The target, an LTXXQ motif family protein from Flavobacteriaceae: MKKLVPILLLLISLNLTAQHKNRDRVKALKVAFITEKLDLSEKEAQAFWPIYNAFESKRANIKYNELRGIKKEIDEKIETMTNAEASKLITRINNAENEMHELKMEFSKKILEILPPKKVILLKTAEDDFKRKMFEEFKKLKRERN

The starting design, an antibody Fv: VH: QVQLQESGPGLVKPSETLSLTCTVSGFSLSGKAWHWVRQAPGKGLEWLGVIVVGYPPIYNTPFTSRLTISVDTSKNQFSLKLSSVTAADTAVYYCARVSRGYFAHWGQGTLVTVSS VL: EIVLTQSPDFQSVTPKEKVTITCRASQSVSSDLHWYQQKPDQSPKLLIKHASTLESGIPSRFSGSGSGTDFTLTINSLEAEDAATYYCQQSRGFPYTFGQGTKLEIK

Modelled complex:
């Protein structure tokens, strides 16, 4: 989780014309990587990708519109924050985390209706491996720029 | 059941563009990743790139500026173009489908010679 | 890029003997390592997938082992038709890469 965010931020900061090409390339890499690792049948792929993309979109919304906003508020107000304000922030954090958990549970339930459990486990490992590969590519791009 | 067949000119002049097509039968292109691999005479296997229908191709680094992989779903075909060829591009070219990381299905291969 | 180094490059072997070919990866590929046989003027043929799983239709004299960086293809009791070049291939990530090949000849 921590490693993926810095990689995405660096790619966005390169320049405007490269931003669209880099995002398309990253998406193509992820799709090809997951496609290869899961060995989806044509029927499985047609059902899988809409569900996966919807999950990714909802996860990004919670991460960037809720959790990141809370983190920013803490960073800006921690020195002057009252205990009452802190309690309200703790509640908001817990609510956002519960929302994320429920999203992951819903995704798991939907995906188990269309994929064998073994392929669902393979998806978890494929996502971890992709994150590591993207971190390695980020280090190469940084080294080549310097 | 699944069959892949490469087709295209066997002879290409230096500096010109090598163009090959892989015709897939027994299976739809959608939902799988489709690869090109080549083998220079007497040499090992070299991965060129991959394409998934609806997404940009991924190329091996040395070929990024010269290689184009594309798909025609109406003909159930995917294609390779390699520009500015030299004698070093003389090879047998294979199209292939990968299953869980391994090349389970290969075309028969087509020799392309780059010569004046 | 993950480099795969095979050993030996070439081996002349008497029929019925055991043959061992190794493949060493420059970084861990877990079990994402596959083995192929290629005879002259033919496409590569898959033998072993995911380090140790024998492909359907491949004789049981072929076996694979290893994980991480060190892998072995074993041919138990070599037969004449096993004269070929053998390649390892990793699928840990793109670009996929192949070993340089090991050529087996029959004495």
């Amino acid at each position: 989780m921590k490693k993926l965010v810095p990689i995405l931020l660096l790619l966005i900061s390169l320049n405007l014309t490269a931003q669209h090409k880099n995002r398309d390339r990253v998406k193509a890499l992820k799709v090809a990587f997951i496609t290869e690792k899961l060995d989806l049948s044509e029927k499985e792929a047609q059902a899988f990708w809409p569900i996966y993309n919807a999950f990714e979109s909802k996860r990004a919304n919670i991460k960037y519109n809720e959790l990141r906003g809370i983190k920013k508020e803490i960073d800006e107000k921690i020195e002057t924050m009252t205990n009452a304000e802190a309690s309200k922030l703790i509640t908001r954090i817990n609510n956002a985390e519960n929302e994320m958990h429920e999203l992951k549970m819903e995704f798991s339930k939907k995906i188990l209706e269309i994929l064998p459990p073994k392929k669902v486990i393979l998806l978890k490992t494929a996502e971890d491996d992709f994150k590591r590969k993207m971190f390695e590519e980020f280090k190469k791009l940084k080294r080549e720029r310097n | 059941q699944v069959q892949l067949q490469e087709s295209g000119p066997g002879l290409v002049k230096p500096s010109e563009t090598l163009s090959l097509t892989c015709t897939v039968s027994g299976f739809s292109l959608s939902g799988k990743a489709w690869h090109w691999v080549r083998q220079a005479p007497g040499k090992g296997l070299e991965w060129l790139g991959v394409i998934v229908v609806g997404y940009p191709p991924i190329y091996n680094t040395p070929f990024t500026s010269r290689l184009t992989i594309s798909v025609d779903t109406s003909k159930n075909q995917f294609s390779l173009k390699l520009s500015s060829v030299t004698a070093a591009d003389t090879a047998v070219y294979y199209c292939a489908r990968v299953s869980r990381g391994y090349f389970a299905h290969w075309g028969q291969g087509t020799l392309v010679t780059v010569s004046s | 890029e993950i480099v795969l180094t095979q050993s030996p490059d070439f081996q002349s072997v008497t029929p019925k003997e055991k043959v061992t070919i190794t493949c060493r990866a420059s970084q861990s590929v877990s079990s994402d390592l596959h083995w192929y046989q290629q005879k002259p003027d033919q496409s590569p043929k898959l033998l072993i997938k995911h380090a140790s799983t024998l492909e359907s239709g491949i004789p049981s004299r072929f076996s694979g082992s290893g994980s991480g960086t060190d892998f072995t293809l074993t041919i138990n009791s070599l037969e004449a038709e096993d004269a070929a070049t053998y390649y390892c291939q990793q699928s840990r990530g793109f670009p996929y890469t192949f070993g340089q090949g090991t050529k087996l000849e029959i004495k």

The site in question was mostly helical. It comprised target residues between K27 and N53, including a short loop at D39, L40 and S41, and a further helical stretch between D129 and K140. Numbering is sequential along each chain, and antibody residues are always marked heavy or light.

Every structure and binding outcome here was predicted by computation, and none was measured. In each round, a script made one or more replacements in the best design so far, called the reference.

## Round 1: heavy Y55→L

The starting design could not be placed reliably on the target, so heavy Y55, in CDR-H2, had no assignable contacts. With leucine there, the design came out behind in the prediction. Its placement was also uncertain, leaving no structural explanation.

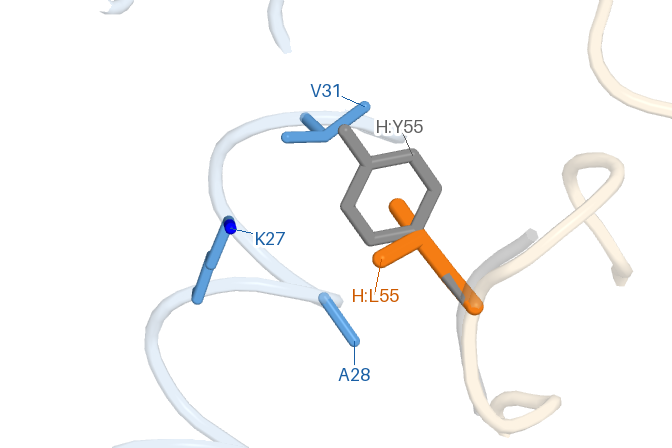
Heavy Y55→L near target K27, A28 and V31, with the old side chain gray, the new one orange and target residues blue. In every panel, a dashed line is a polar contact in that particular model; the text goes by what most predictions agree on, which may be fewer bonds.

## Round 2: heavy V98→L/light Y96→P

Heavy V98 in CDR-H3 and light Y96 in CDR-L3, both without known partners, were replaced together. The pair fell behind the reference. No dependable pose emerged, and neither replacement could be blamed separately.

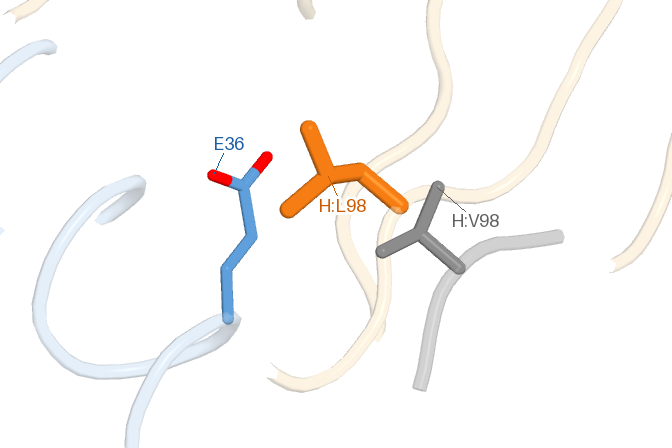
Heavy V98→L beside target E36.

## Round 3: heavy A33→L

Leucine added bulk at heavy A33 in CDR-H1, whose contacts were likewise undefined. The prediction put this variant behind, and its uncertain placement gave no clue why.

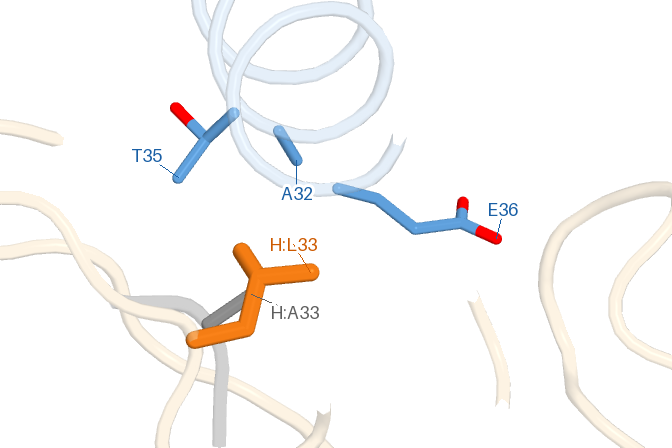
Heavy A33→L with target A32, T35 and E36.

## Round 4: heavy S28→G

Glycine removed the side chain of heavy S28, a CDR-H1 residue with no established partner. The variant came out about level and still lacked a credible pose. The starting design remained the reference.

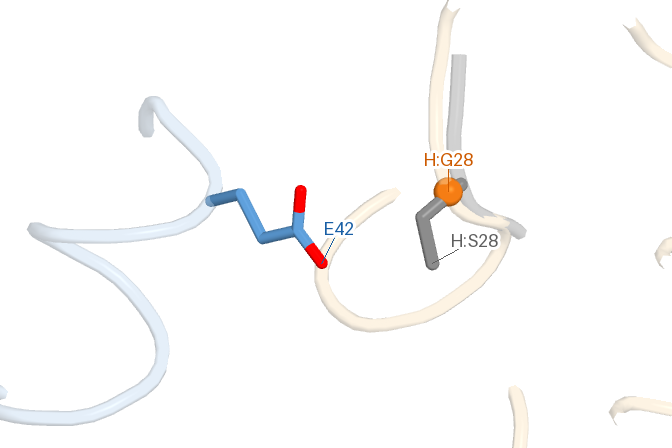
Heavy S28→G near target E42.

## Round 5: heavy S30→I/light G93→L

Two small residues without defined contacts, heavy S30 in CDR-H1 and light G93 in CDR-L3, became larger and hydrophobic. The design came out ahead in the prediction and became the reference.

A pose could now be trusted, with heavy I30 resting against target E42 and light L93 against target K133. Charged side chains have hydrocarbon stems, which may have offered packing surfaces. The contribution of each replacement was not isolated.

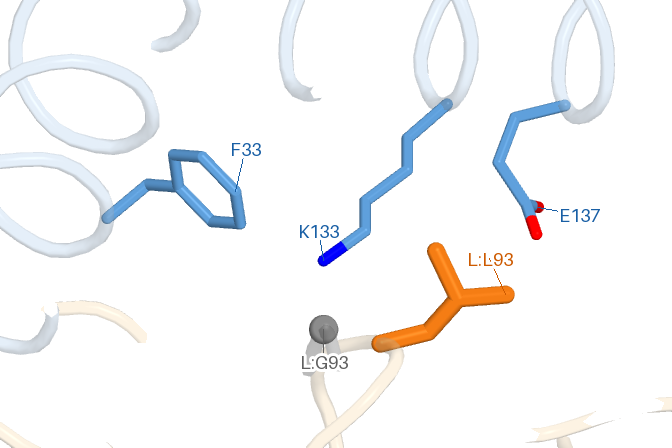
Light G93→L with target F33, K133 and E137.

## Round 6: heavy Y55→L

In the new reference, heavy Y55 lay against target V31 and hydrogen-bonded to target N53. Leucine came out far behind, and the pose became uncertain again. Because ring and hydroxyl disappeared together, this round could not show which mattered.

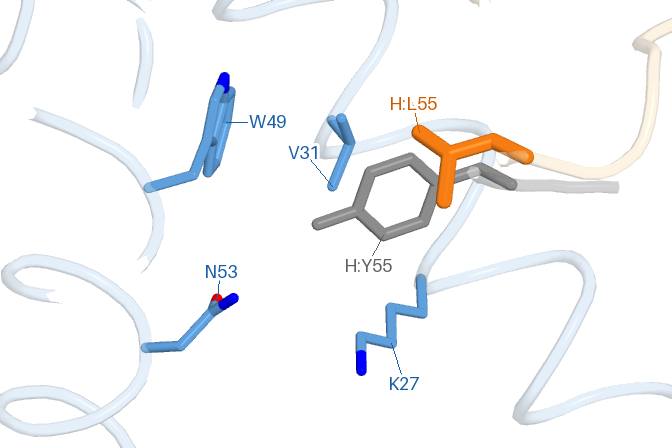
Heavy Y55→L among target K27, V31, W49 and N53.

## Round 7: light S91→A

Light S91, in CDR-L3, only grazed target K133. Alanine finished about even with the reference and was not kept. It made the same faint contact, suggesting that the hydroxyl contributed little. Heavy R100 gained a hydrogen bond to the backbone of target K37, without evident benefit.

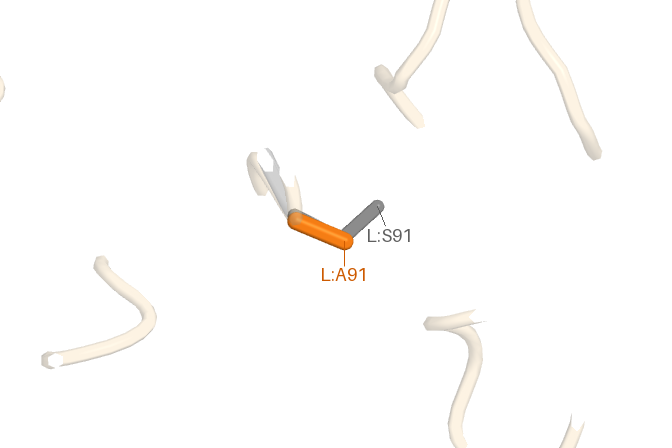
Light S91→A, with no target residue near enough to draw.

## Round 8: heavy K32→L/light D32→Y

Heavy K32, in CDR-H1, formed a salt bridge with target D39 and hydrogen-bonded to the backbone of target D39 and L40. Light D32, in CDR-L1, formed a salt bridge with target K37. Replacing both left the design behind in the prediction, with no reliable placement. Lost polar contacts were a plausible cause, though either position could have been responsible.

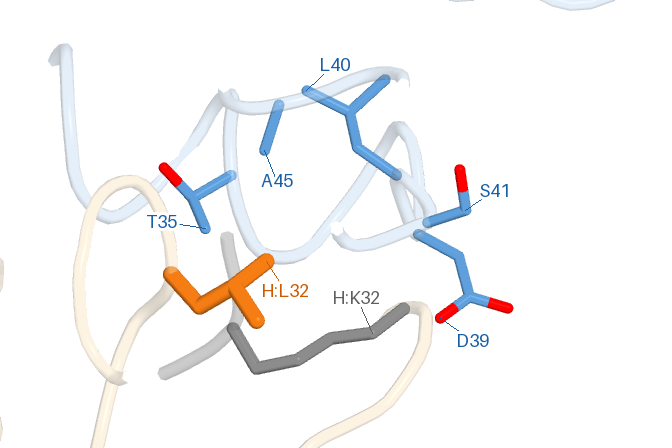
Heavy K32→L with target T35, D39, L40, S41 and A45.

## Round 9: heavy V52→H

Heavy V52, in CDR-H2, nestled against target V31, A32 and T35. Histidine put the design far behind, and the antibody no longer had a well-defined position. A larger, polar ring probably fitted poorly against this compact, largely nonpolar patch.

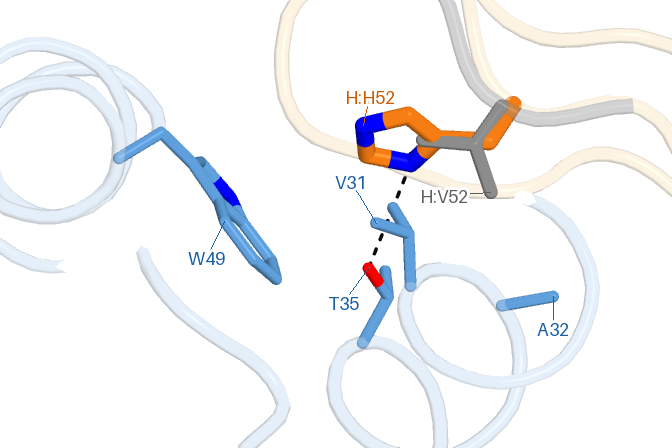
Heavy V52→H facing target V31, A32, T35 and W49.

## Round 10: heavy H35→Y

Heavy H35, in CDR-H1, hydrogen-bonded to target E36. The tyrosine variant came out far behind in the prediction and could not be placed with confidence. Tyrosine can also donate a hydrogen bond, but it may have been too long for this space.

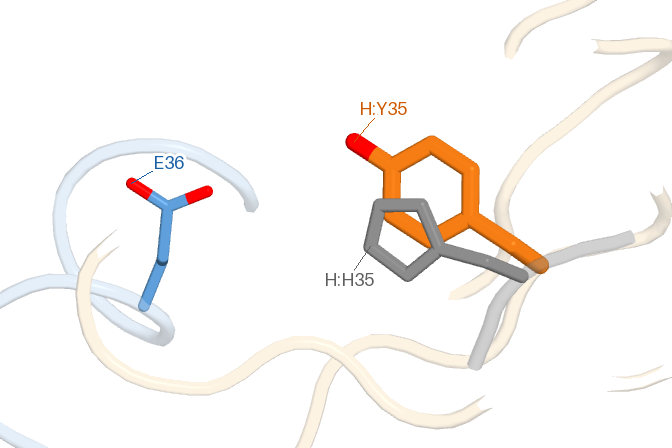
Heavy H35→Y beside target E36.

## Round 11: heavy G31→E

Heavy G31, in CDR-H1, brushed target T35, L40 and A45. Glutamate came out behind, leaving no trustworthy pose. It may have crowded the site or brought negative charge too near target E42. The round 5 design remained the reference.

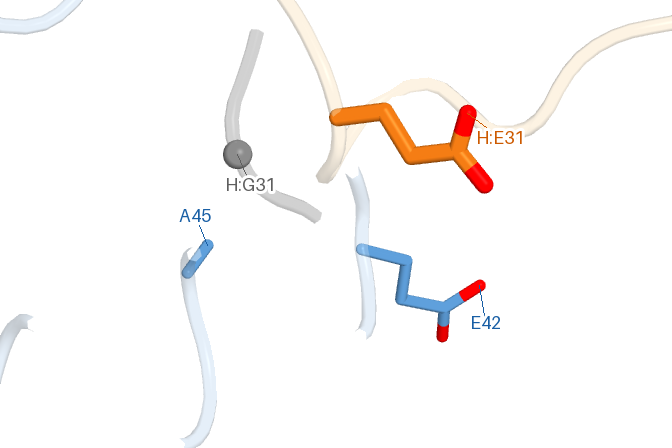
Heavy G31→E near target E42 and A45.

## Round 12: heavy R100→K

Heavy R100, in CDR-H3, shared a backbone-to-backbone hydrogen bond with target E36. Lysine moved the design ahead in the prediction and was carried forward. It preserved that bond and also leaned on target D39. The slimmer side chain may have fitted better beside the acidic loop while retaining a positive charge.

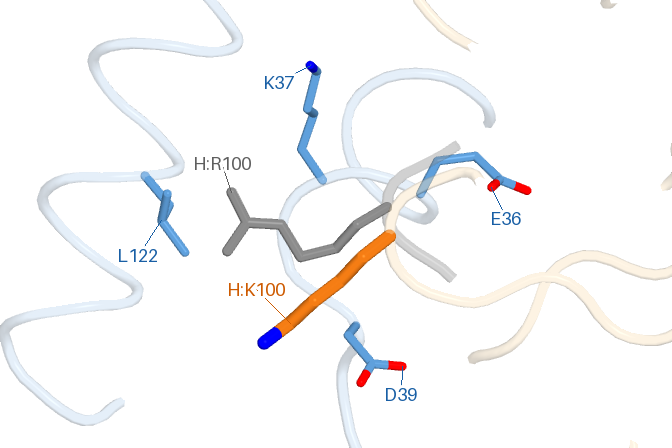
Heavy R100→K with target E36, K37, D39 and L122.

## Round 13: heavy K32→Q

Heavy K32 held its salt bridge to target D39 and a hydrogen bond to the backbone of target L40. The glutamine variant came out ahead and became the reference.

Heavy Q32 hydrogen-bonded to both partners, while heavy R97 gained a salt bridge with target D39. Heavy position 32 therefore seemed to need hydrogen bonding more than charge, at least when another residue could supply the ion pair.

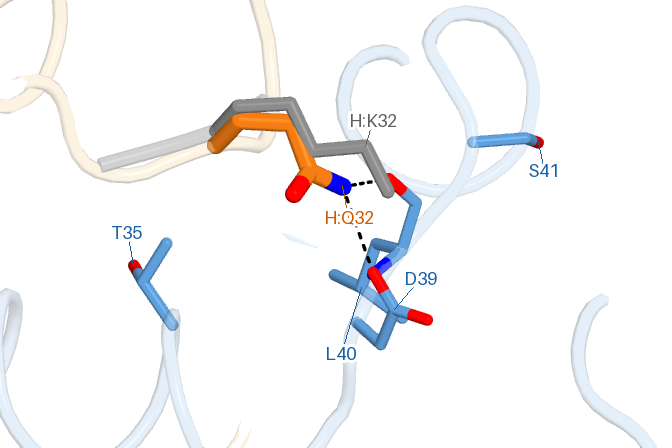
Heavy K32→Q with target T35, D39, L40 and S41.

## Round 14: heavy G101→R

Heavy G101, in CDR-H3, made only glancing contact with target E36. With arginine, the design fell behind in the prediction.

Heavy R101 packed against target E36 and formed a backbone-to-backbone hydrogen bond with it, but sat near the similarly charged target K37. Heavy S99 and K100 gained contacts with target D39. Meanwhile, heavy I30, heavy Q32 and light R92 lost theirs with target E42, D39 and D129, respectively. Repulsion and these losses probably outweighed the gains.

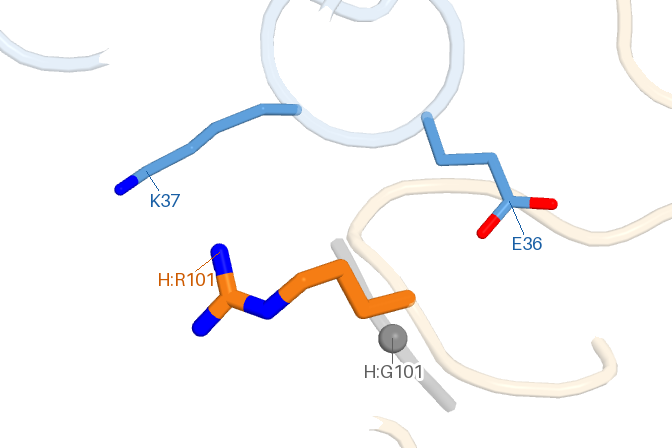
Heavy G101→R beside target E36 and K37.

## Round 15: heavy I30→K

Heavy I30 rested against target E42. Lysine in its place came out far behind.

Despite the opposite charges, heavy K30 found no lasting target contact. Heavy S28 now bonded to target E42 through its backbone instead of its side chain. Heavy Q32 lost its bond to target D39, although heavy S99 and K100 gained contacts there. Hydrophobic packing apparently served this position better than a flexible, charged side chain.

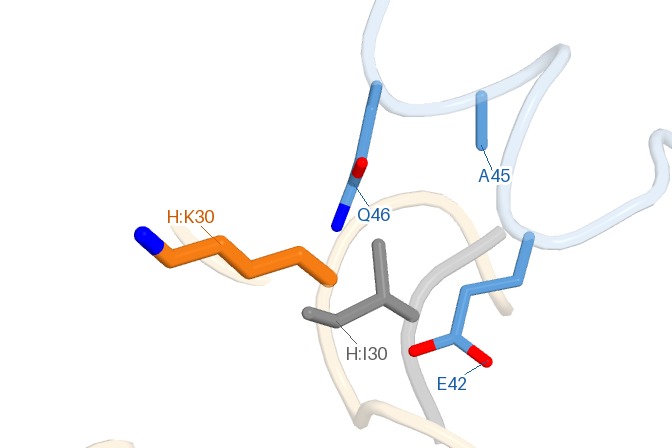
Heavy I30→K near target E42, A45 and Q46.

## Round 16: heavy I58→W

Heavy I58, in CDR-H2, sat against target A28 and L29. The prediction placed tryptophan behind the reference.

Heavy W58 kept both contacts and reached target R25, while heavy V50, Y55 and P56 gained packing with target A32, W49 and D24, respectively. However, light R92 lost its salt bridge to target D129 and its packing against target K133. The bulky ring may have shifted the antibody toward one helix at the other's expense.

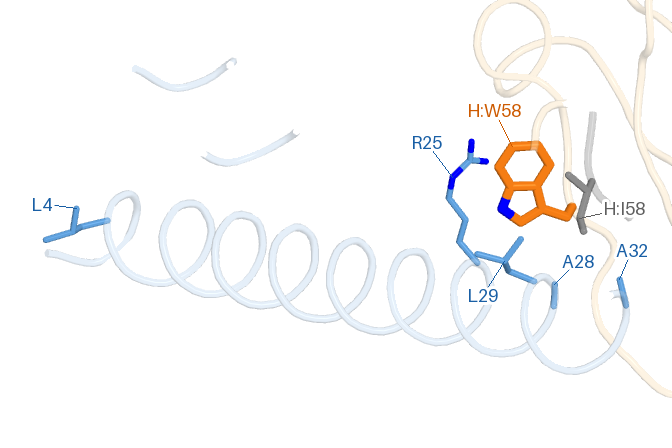
Heavy I58→W with target L4, R25, A28, L29 and A32.

## Round 17: heavy Y55→F

In the reference from round 13, heavy Y55 still touched target V31 and hydrogen-bonded to target N53. Phenylalanine came out ahead in the prediction and was kept.

Heavy F55 packed against target V31, W49 and N53. Light Q27 gained packing with target K140, while heavy V52 lost contact with target A32. Together with the leucine variants, this suggested that the aromatic ring mattered and the hydroxyl was dispensable.

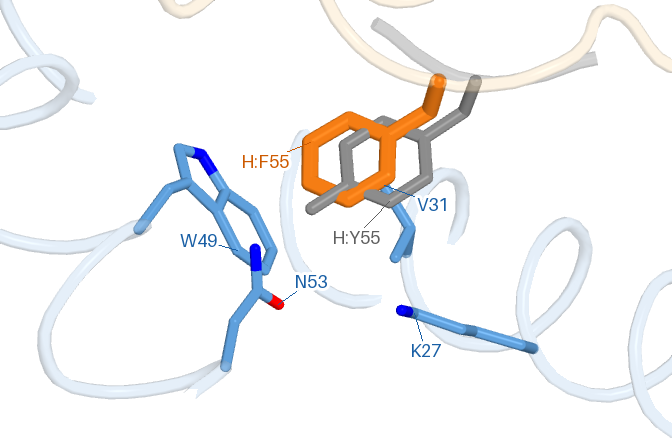
Heavy Y55→F among target K27, V31, W49 and N53.

## The resulting design and its lessons

The best design overall came from round 17 and carried heavy S30→I/K32→Q/Y55→F/R100→K with light G93→L. It came out far ahead of the start in the prediction, with moderate confidence in its modelled interface.

Its sequence: VH: QVQLQESGPGLVKPSETLSLTCTVSGFSLIGQAWHWVRQAPGKGLEWLGVIVVGFPPIYNTPFTSRLTISVDTSKNQFSLKLSSVTAADTAVYYCARVSKGYFAHWGQGTLVTVSS VL: EIVLTQSPDFQSVTPKEKVTITCRASQSVSSDLHWYQQKPDQSPKLLIKHASTLESGIPSRFSGSGSGTDFTLTINSLEAEDAATYYCQQSRLFPYTFGQGTKLEIK

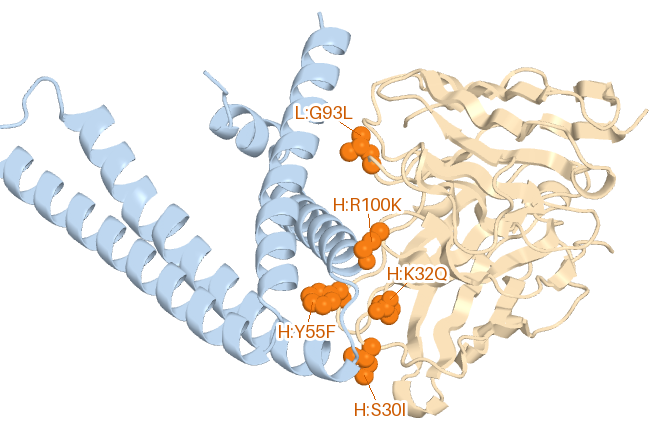
The whole final complex, with the target pale blue, the binder pale orange and side chains that differ from the start as orange spheres.

For this target, the predictions favored well-fitted polar partners at the acidic center of the site. Target E36 took hydrogen bonds from heavy H35, light Y96 and the backbone of heavy K100, with small heavy A33 and V98 packed alongside. The loop at target D39 and L40 suited neutral, hydrogen-bonding heavy Q32, with heavy R97 supplying the charge.

Around that center, they favored hydrophobic side chains of suitable size: compact heavy V52 on target V31 and T35, heavy I58 and light F94 around target L29, and aromatic heavy F55 against target V31 and W49. Even beside acidic target E42, heavy I30 was preferred to lysine. Light Q27, R92 and L93 engaged the helix spanning target D129 to K140, with the leucine finally resting on target E137.

The predictions argued against extra bulk at heavy positions 31, 33, 35, 52 and 58, against losing the ring at heavy 55, and against long, positive side chains at heavy 30 or 101. They favored close fit across both helices and the loop over added contacts that came at the cost of established polar ones.